User: I have a nanobody against a bacterial UPF0033 domain-containing protein. How does the starting design sit on it?

Target: MILTRPLPADESLDTRGLYCPLPVVKTAERMKELQDGTLLEVLSDDAGIEADLPAWCAGFGHEYLGSFRDGGQWRLYVRKKMVD

Starting design: QVQLVESGGGPVEAGGSLRLSCAASGRTSDIYAMAWFRQAPGKEREFLSVLVWSTDSTSIADSVKGRFTMSRDPAKITVYLQMNGLKPEDTAVYYCAAAFSFLSLIRHLLGENVDWGQGTQVTVSS

Modelled complex:
């Protein structure tokens, strides 16, 4: 889902300069440190990130809220799954 | 099941080059990606590079960027790691891994669900 503006995220992670699958790996590592329900903004300039991040969210049970195209980069929004 | 055989390691002088190979056999038609790791004595296993098969896209870890490159043989299921400008700190056992999906690849890179083989030893003398 393409957003018309950025969302007010709780945390931000910069993965620019990294290519598939490293932006997702870094996102996964950061998610281990976040509390459930945290909204994370992921910055990326990887061409494949629009497909990769939603796929990872679906596979690991996190919520993908969408992406905002900011010039030559993406700002993607994911929410850590609620457990229990 | 897929079987992976690493080769091409050995002793080399600092500043030298080596080309490692990883040949896959068995059920290779579903391979999504192949990756290189290494483990030096007393250190945790380190991701080096990955090649996504369908796109021929590679990613290289910052620690070796500019010195190592990953490639594949277009005629067979084999990947290579070209290592240039070798340093003593590159001494390690080098491992290959294969992933059969994007999610499986992510799990491998996070250290999960990997059956490591014997690898190939690279020893760089000063």
């Amino acid at each position: 889902m393409i957003l018309t503006r950025p969302l007010p995220a709780d945390e931000s992670l910069d993965t620019r300069g990294l290519y598939c699958p490293l932006p997702v790996v870094k996102t996964a590592e950061r998610m281990k440190e976040l509390q459930d329900g945290t909204l994370l903004e992921v910055l990326s300039d990887d061409a494949g990130i629009e497909a990769d991040l939603p796929a990872w969210c679906a596979g690991f049970g996190h919520e993908y809220l969408g992406s905002f195209r900011d010039g030559g980069q993406w700002r993607l929004y994911v929410r850590k799954k609620m457990v229990d | 099941q897929v079987q992976l055989v690493e080769s091409g390691g050995g002793p080399v002088e600092a500043g030298g080059s080596l080309r490692l190979s990883c040949a896959a056999s068995g059920r290779t038609s579903d391979i999504y990606a192949m990756a290189w790791f290494r483990q030096a004595p007393g250190k945790e296993r380190e991701f080096l590079s990955v090649l996504v098969w369908s796109t021929d896209s590679t990613s290289i870890a910052d620690s070796v960027k500019g010195r190592f490159t990953m490639s594949r043989d277009p005629a067979k299921i084999t990947v290579y790691l070209q290592m240039n400008g070798l340093k003593p700190e590159d001494t390690a056992v080098y491992y290959c891994a294969a992933a059969f999906s994007f999610l499986s690849l992510i799990r491998h890179l996070l250290g999960e669900n990997v059956d490591w083989g014997q690898g190939t030893q690279v020893t760089v003398s000063s």

Model: Mostly through hydrophobic side chains in CDR3. Numbering runs sequentially along each chain, not by an antibody scheme. Binder F102, L103, I106 and R107 together cover target V24, D52, W56, G59 and F60, while binder L105, L109 and L110 cover target P21, V25, A28 and E29. In CDR2, V50 touches target P21, and S59 hydrogen-bonds to the backbone of target Y19 and C20. Both S59 and framework F47 rest against target L22.

All structures and outcomes here are computed, and none has been confirmed by experiment. Each step is compared with the incumbent, the best design so far.

User: What does S59P/I106F/L109M do?

Model: Predicted binding is weaker, so the starting design stays. The variant cannot be placed reliably, leaving no new contacts to read. Proline cannot donate the hydrogen bonds that serine can, and phenylalanine may crowd the spot where I106 meets target V24, but this step cannot separate the three mutations.

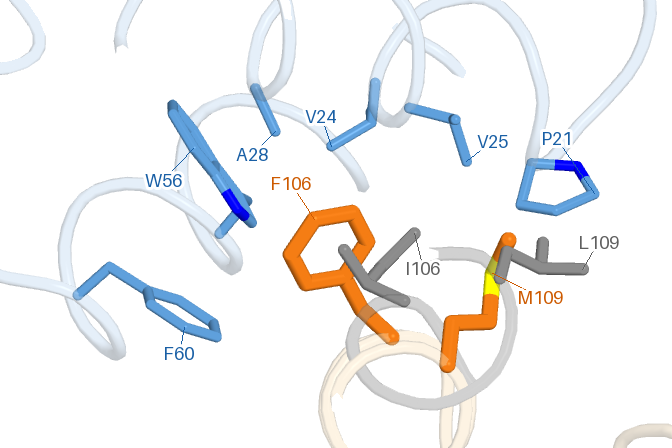
I106F and L109M near target P21, V24, V25 and W56, with old side chains gray, new ones orange and target residues blue. In every panel, a dashed line is a polar contact in that particular model; the discussion ignores those that don't recur across predictions.

User: And S57R/S59P/L109M?

Model: The modelled interface improves, and this becomes the incumbent. In CDR2, S57 has no steady contact, whereas R57 reaches target Y19. P59 gives up the backbone hydrogen bonding but lies against target Y19 and L22, and M109 keeps leucine's contacts with target P21 and V25. Arginine and proline both stack well on aromatic rings, which may explain the gain. The shared mutations also cast suspicion on I106F in the previous step, though S57R differs too.

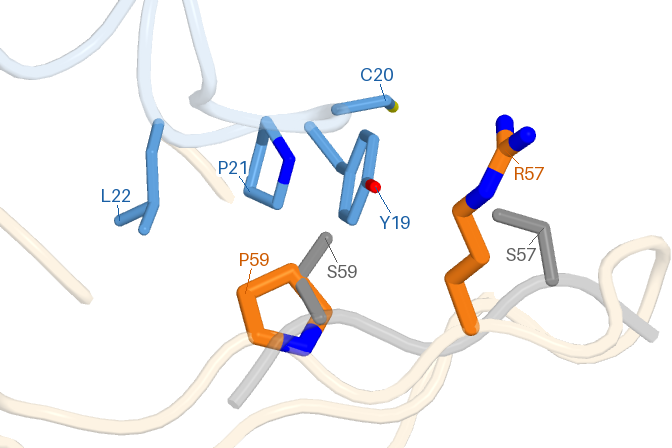
S59P and S57R beside target Y19, C20, P21 and L22.

User: What about R57H?

Model: Predicted binding is essentially unchanged, and R57 stays. Histidine lies against target Y19 as arginine does, suggesting that either flat group can serve.

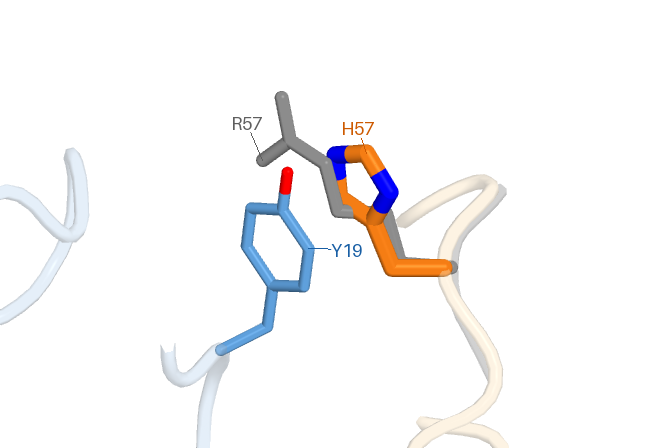
R57H beside target Y19.

User: Suppose it comes as R57H/L103Y/L110E.

Model: The modelled interaction gets much weaker, and the incumbent holds. No dependable pose emerges. Since R57H alone is neutral, the CDR3 mutations are the likelier cause. Tyrosine adds bulk where L103 meets target W56, G59 and F60. Glutamate replaces a leucine on target A28 with a negative charge near target E29. Either could be responsible.

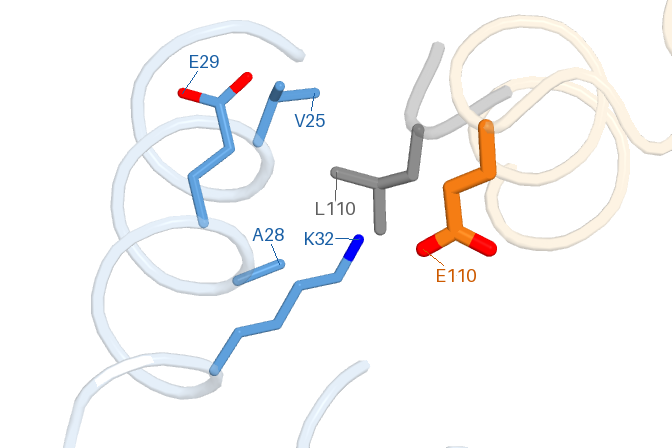
L110E near target V25, A28, E29 and K32, with the variant laid onto the earlier design's pose.

User: How does R107V fare?

Model: It is predicted to bind worse, so R107 remains. Both side chains touch target F60. Arginine's long chain and charged end probably suit that aromatic ring better than a short, branched valine does.

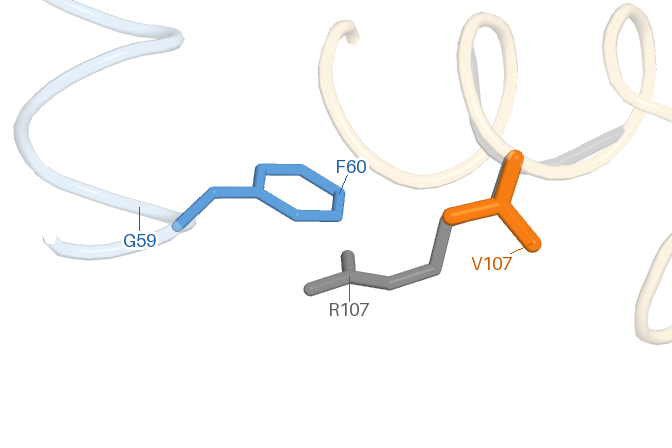
R107V beside target G59 and F60.

User: What happens with V52W?

Model: The modelled interface deteriorates sharply, and the mutation is dropped. V52, in CDR2, only grazes target C20, and with tryptophan the binder has no well-defined placement. A light contact need not mean spare room, and the double ring is probably too large here.

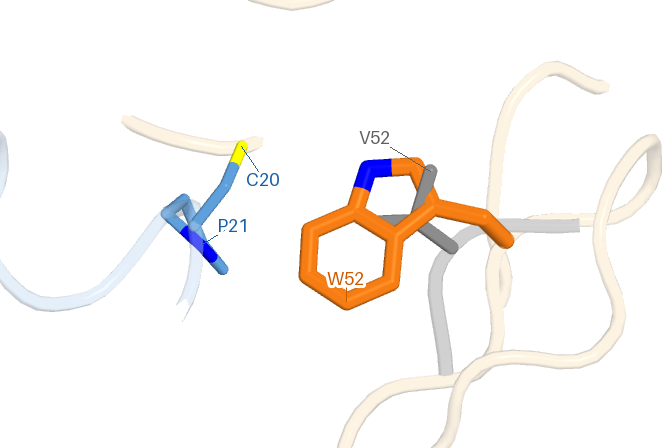
V52W beside target C20 and P21.

User: What about D30G/A33G?

Model: Predicted binding is stronger, and both mutations join the incumbent. Neither CDR1 position contacts the target steadily, before or after, but binder I106 gains a contact with target P21. The glycines may let the loops settle differently, though their separate contributions are unknown.

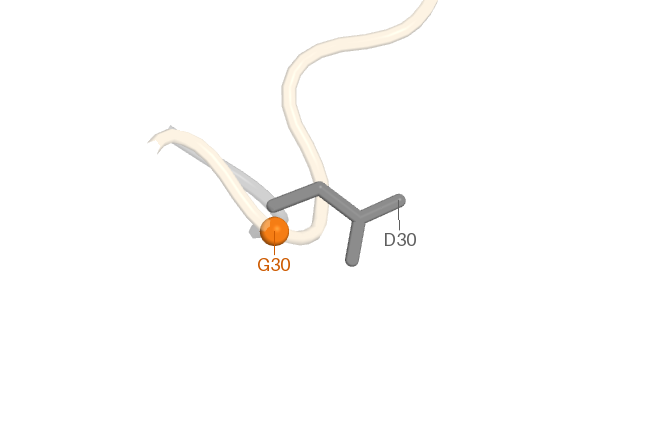
D30G, with no target residue close enough to be drawn.

User: And A99G?

Model: The modelled interaction gets weaker, so A99 is kept. This position at the base of CDR3 has no steady target contact in either form, so contacts do not explain the result. Glycine may loosen the loop's support.

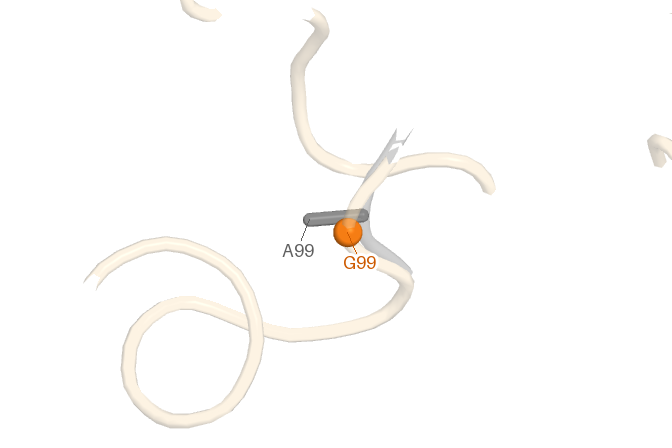
A99G, with no target residue near enough to show.

User: What does G111Q do?

Model: Predicted binding stays about level, and the incumbent is unchanged. Neither residue at this CDR3 position engages the target steadily. Binder I106 loses its contact with target P21, at no apparent cost.

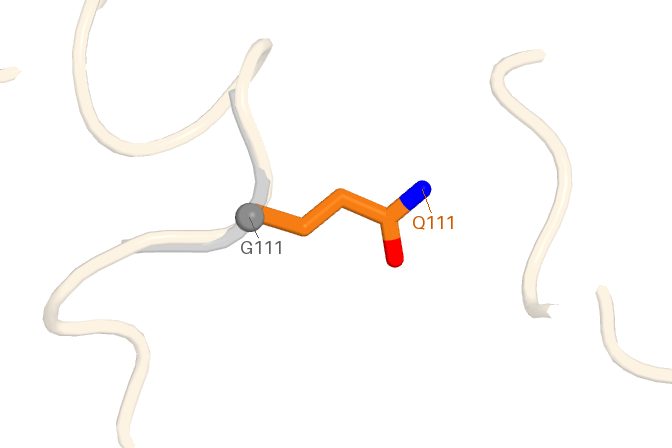
G111Q, with no target residue within drawing range.

User: How about H108V?

Model: The design is predicted to bind better, and V108 is carried forward. Position 108 makes no steady target contact either way, but its CDR3 neighbours shift: I106 gains target W56, while I106 and M109 both lose target P21. Valine may reshape the loop so that I106 sits better against the tryptophan.

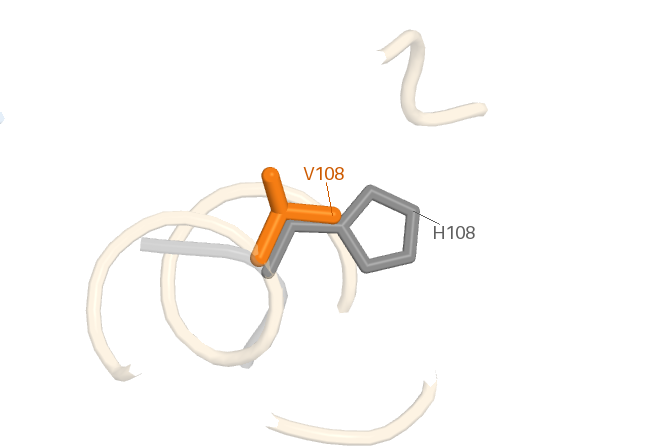
H108V, with no target residue close enough to appear.

User: What comes of L103F?

Model: Predicted binding is far weaker, so leucine stays. Phenylalanine touches the same target residues, W56, G59 and F60, and binder M109 regains target P21. However, binder F102 loses target W56, and binder R57 loses a hydrogen bond it has by now formed with target Y19. The rigid ring seems to unsettle the surrounding fit, which would also be consistent with the earlier variant containing L103Y.

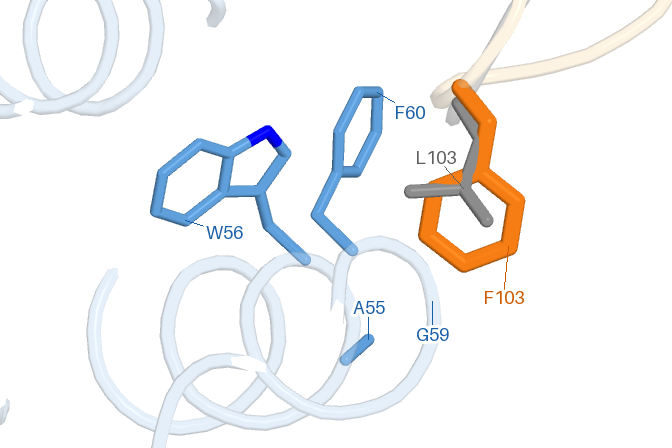
L103F beside target A55, W56, G59 and F60.

User: And V50D?

Model: The modelled interface deteriorates badly, and V50 is retained. Valine rests against target P21, whereas the aspartate variant has no trustworthy pose. Burying a charge against a nonpolar proline ring is probably costly.

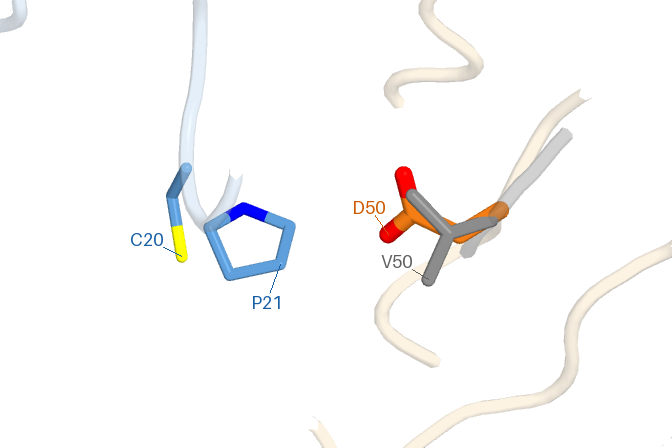
V50D beside target C20 and P21.

User: What does G111Q do on the present incumbent?

Model: Here the modelled interaction gets stronger, and Q111 is adopted. It still has no steady target contact, and binder R57 loses its hydrogen bond to target Y19, so the contacts offer no explanation. The background differs from the earlier attempt only by H108V. Glutamine might steady the loop as V108 shapes it.

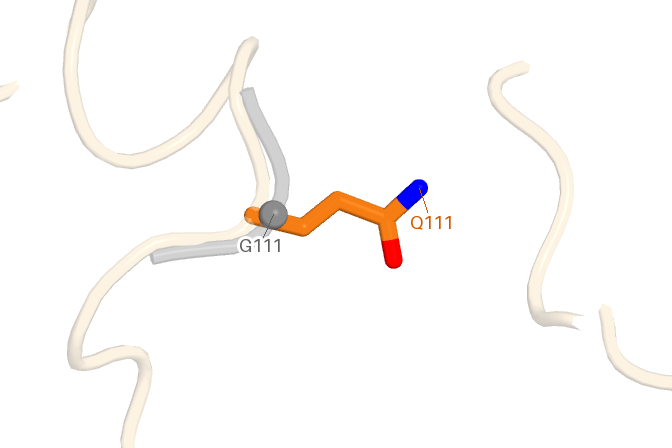
G111Q, with no target residue near enough to be drawn.

User: What about V52G/I106V/R107N?

Model: That combination is predicted to bind much worse and is set aside. G52 loses the contact V52 now makes with target C20, and N107 only brushes target F60. V106 keeps target V24 and W56 and adds V25. Binder F102 trades target W56 for C20 and P21, while binder L103 loses target F60. Shrinking three side chains seems to loosen the hold on the aromatic patch, though no single mutation can be blamed.

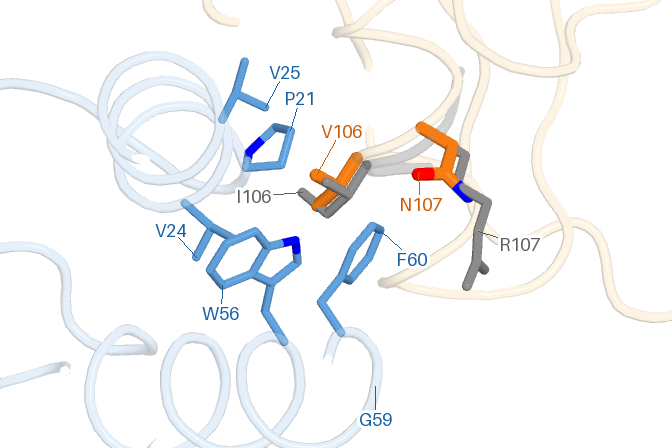
I106V and R107N near target P21, V24, V25, W56 and F60.

User: And F102A/R107F/M109I?

Model: Predicted binding is again far weaker, and the incumbent stands. F102 spans target V24, D52 and W56, but alanine just skims D52. F107 still meets target F60, I109 keeps target V25 but loses P21, and binder I106 loses target W56. A new salt bridge from binder R57 to target D46 does not compensate. Removing the F102 ring is a plausible main cause, but it is not tested alone.

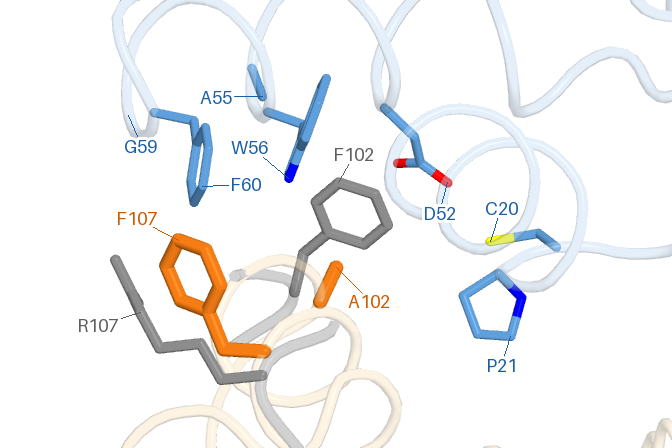
F102A and R107F near target P21, D52, W56 and F60.

User: What does L103S do?

Model: The modelled interaction gets weaker, so L103 stays. Leucine lies against target W56 and F60, while serine hardly reaches F60, and binder F102 again loses target W56. With both larger and smaller replacements faring worse, the site appears to suit a medium-sized aliphatic side chain.

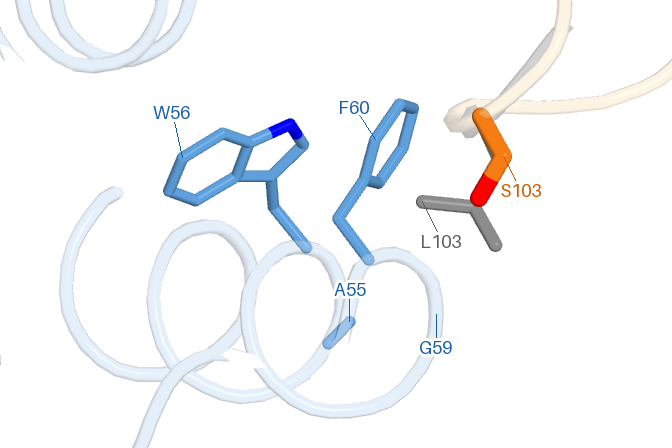
L103S beside target A55, W56, G59 and F60.

User: Which design comes out best overall?

Model: The one carrying D30G/A33G/S57R/S59P/H108V/L109M/G111Q. It is predicted to bind far better than the starting design, with a confidently modelled interface.

Final design: QVQLVESGGGPVEAGGSLRLSCAASGRTSGIYGMAWFRQAPGKEREFLSVLVWSTDRTPIADSVKGRFTMSRDPAKITVYLQMNGLKPEDTAVYYCAAAFSFLSLIRVMLQENVDWGQGTQVTVSS

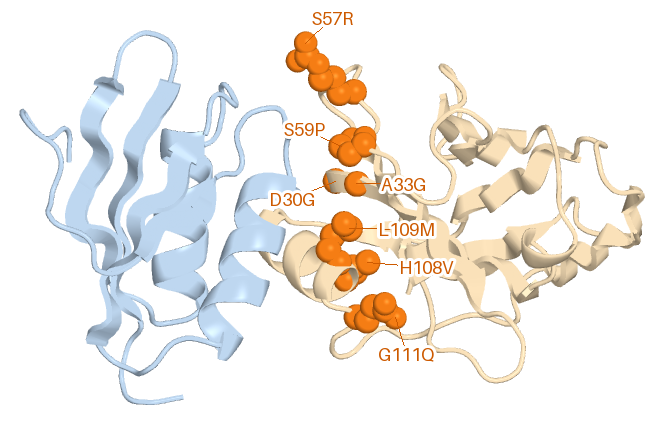
The final complex, with the target pale blue, the binder pale orange and side chains that differ from the start as orange spheres.

User: So what does this target want from a binder?

Model: The predictions favor close, mostly nonpolar packing on two neighbouring patches. On the helical surface of target V24, W56 and F60, they favor an aromatic ring at binder 102, leucine at 103, isoleucine at 106 and arginine at 107. The evidence is firmest for 103 and 107, where single mutations are tested.

Around the target's Y19, C20 and P21 loop, they favor small hydrophobic residues at binder 50 and 52, arginine or histidine at 57, and proline at 59, although the proline is never isolated. Binder L105, M109 and L110 extend the nonpolar cover across target P21, V25 and A28, and binder E112 forms a salt bridge with target K32. Positions without steady contacts matter too: the predictions favor the CDR1 glycine pair, A99, V108 and, alongside V108, Q111.

They argue against a charge at binder 50, a bulky ring at 52 or 103, a small polar residue at 103 or a short side chain at 107. Be wary also of mutations that pull binder F102 away from target W56, since that loss repeatedly accompanies weaker predicted binding.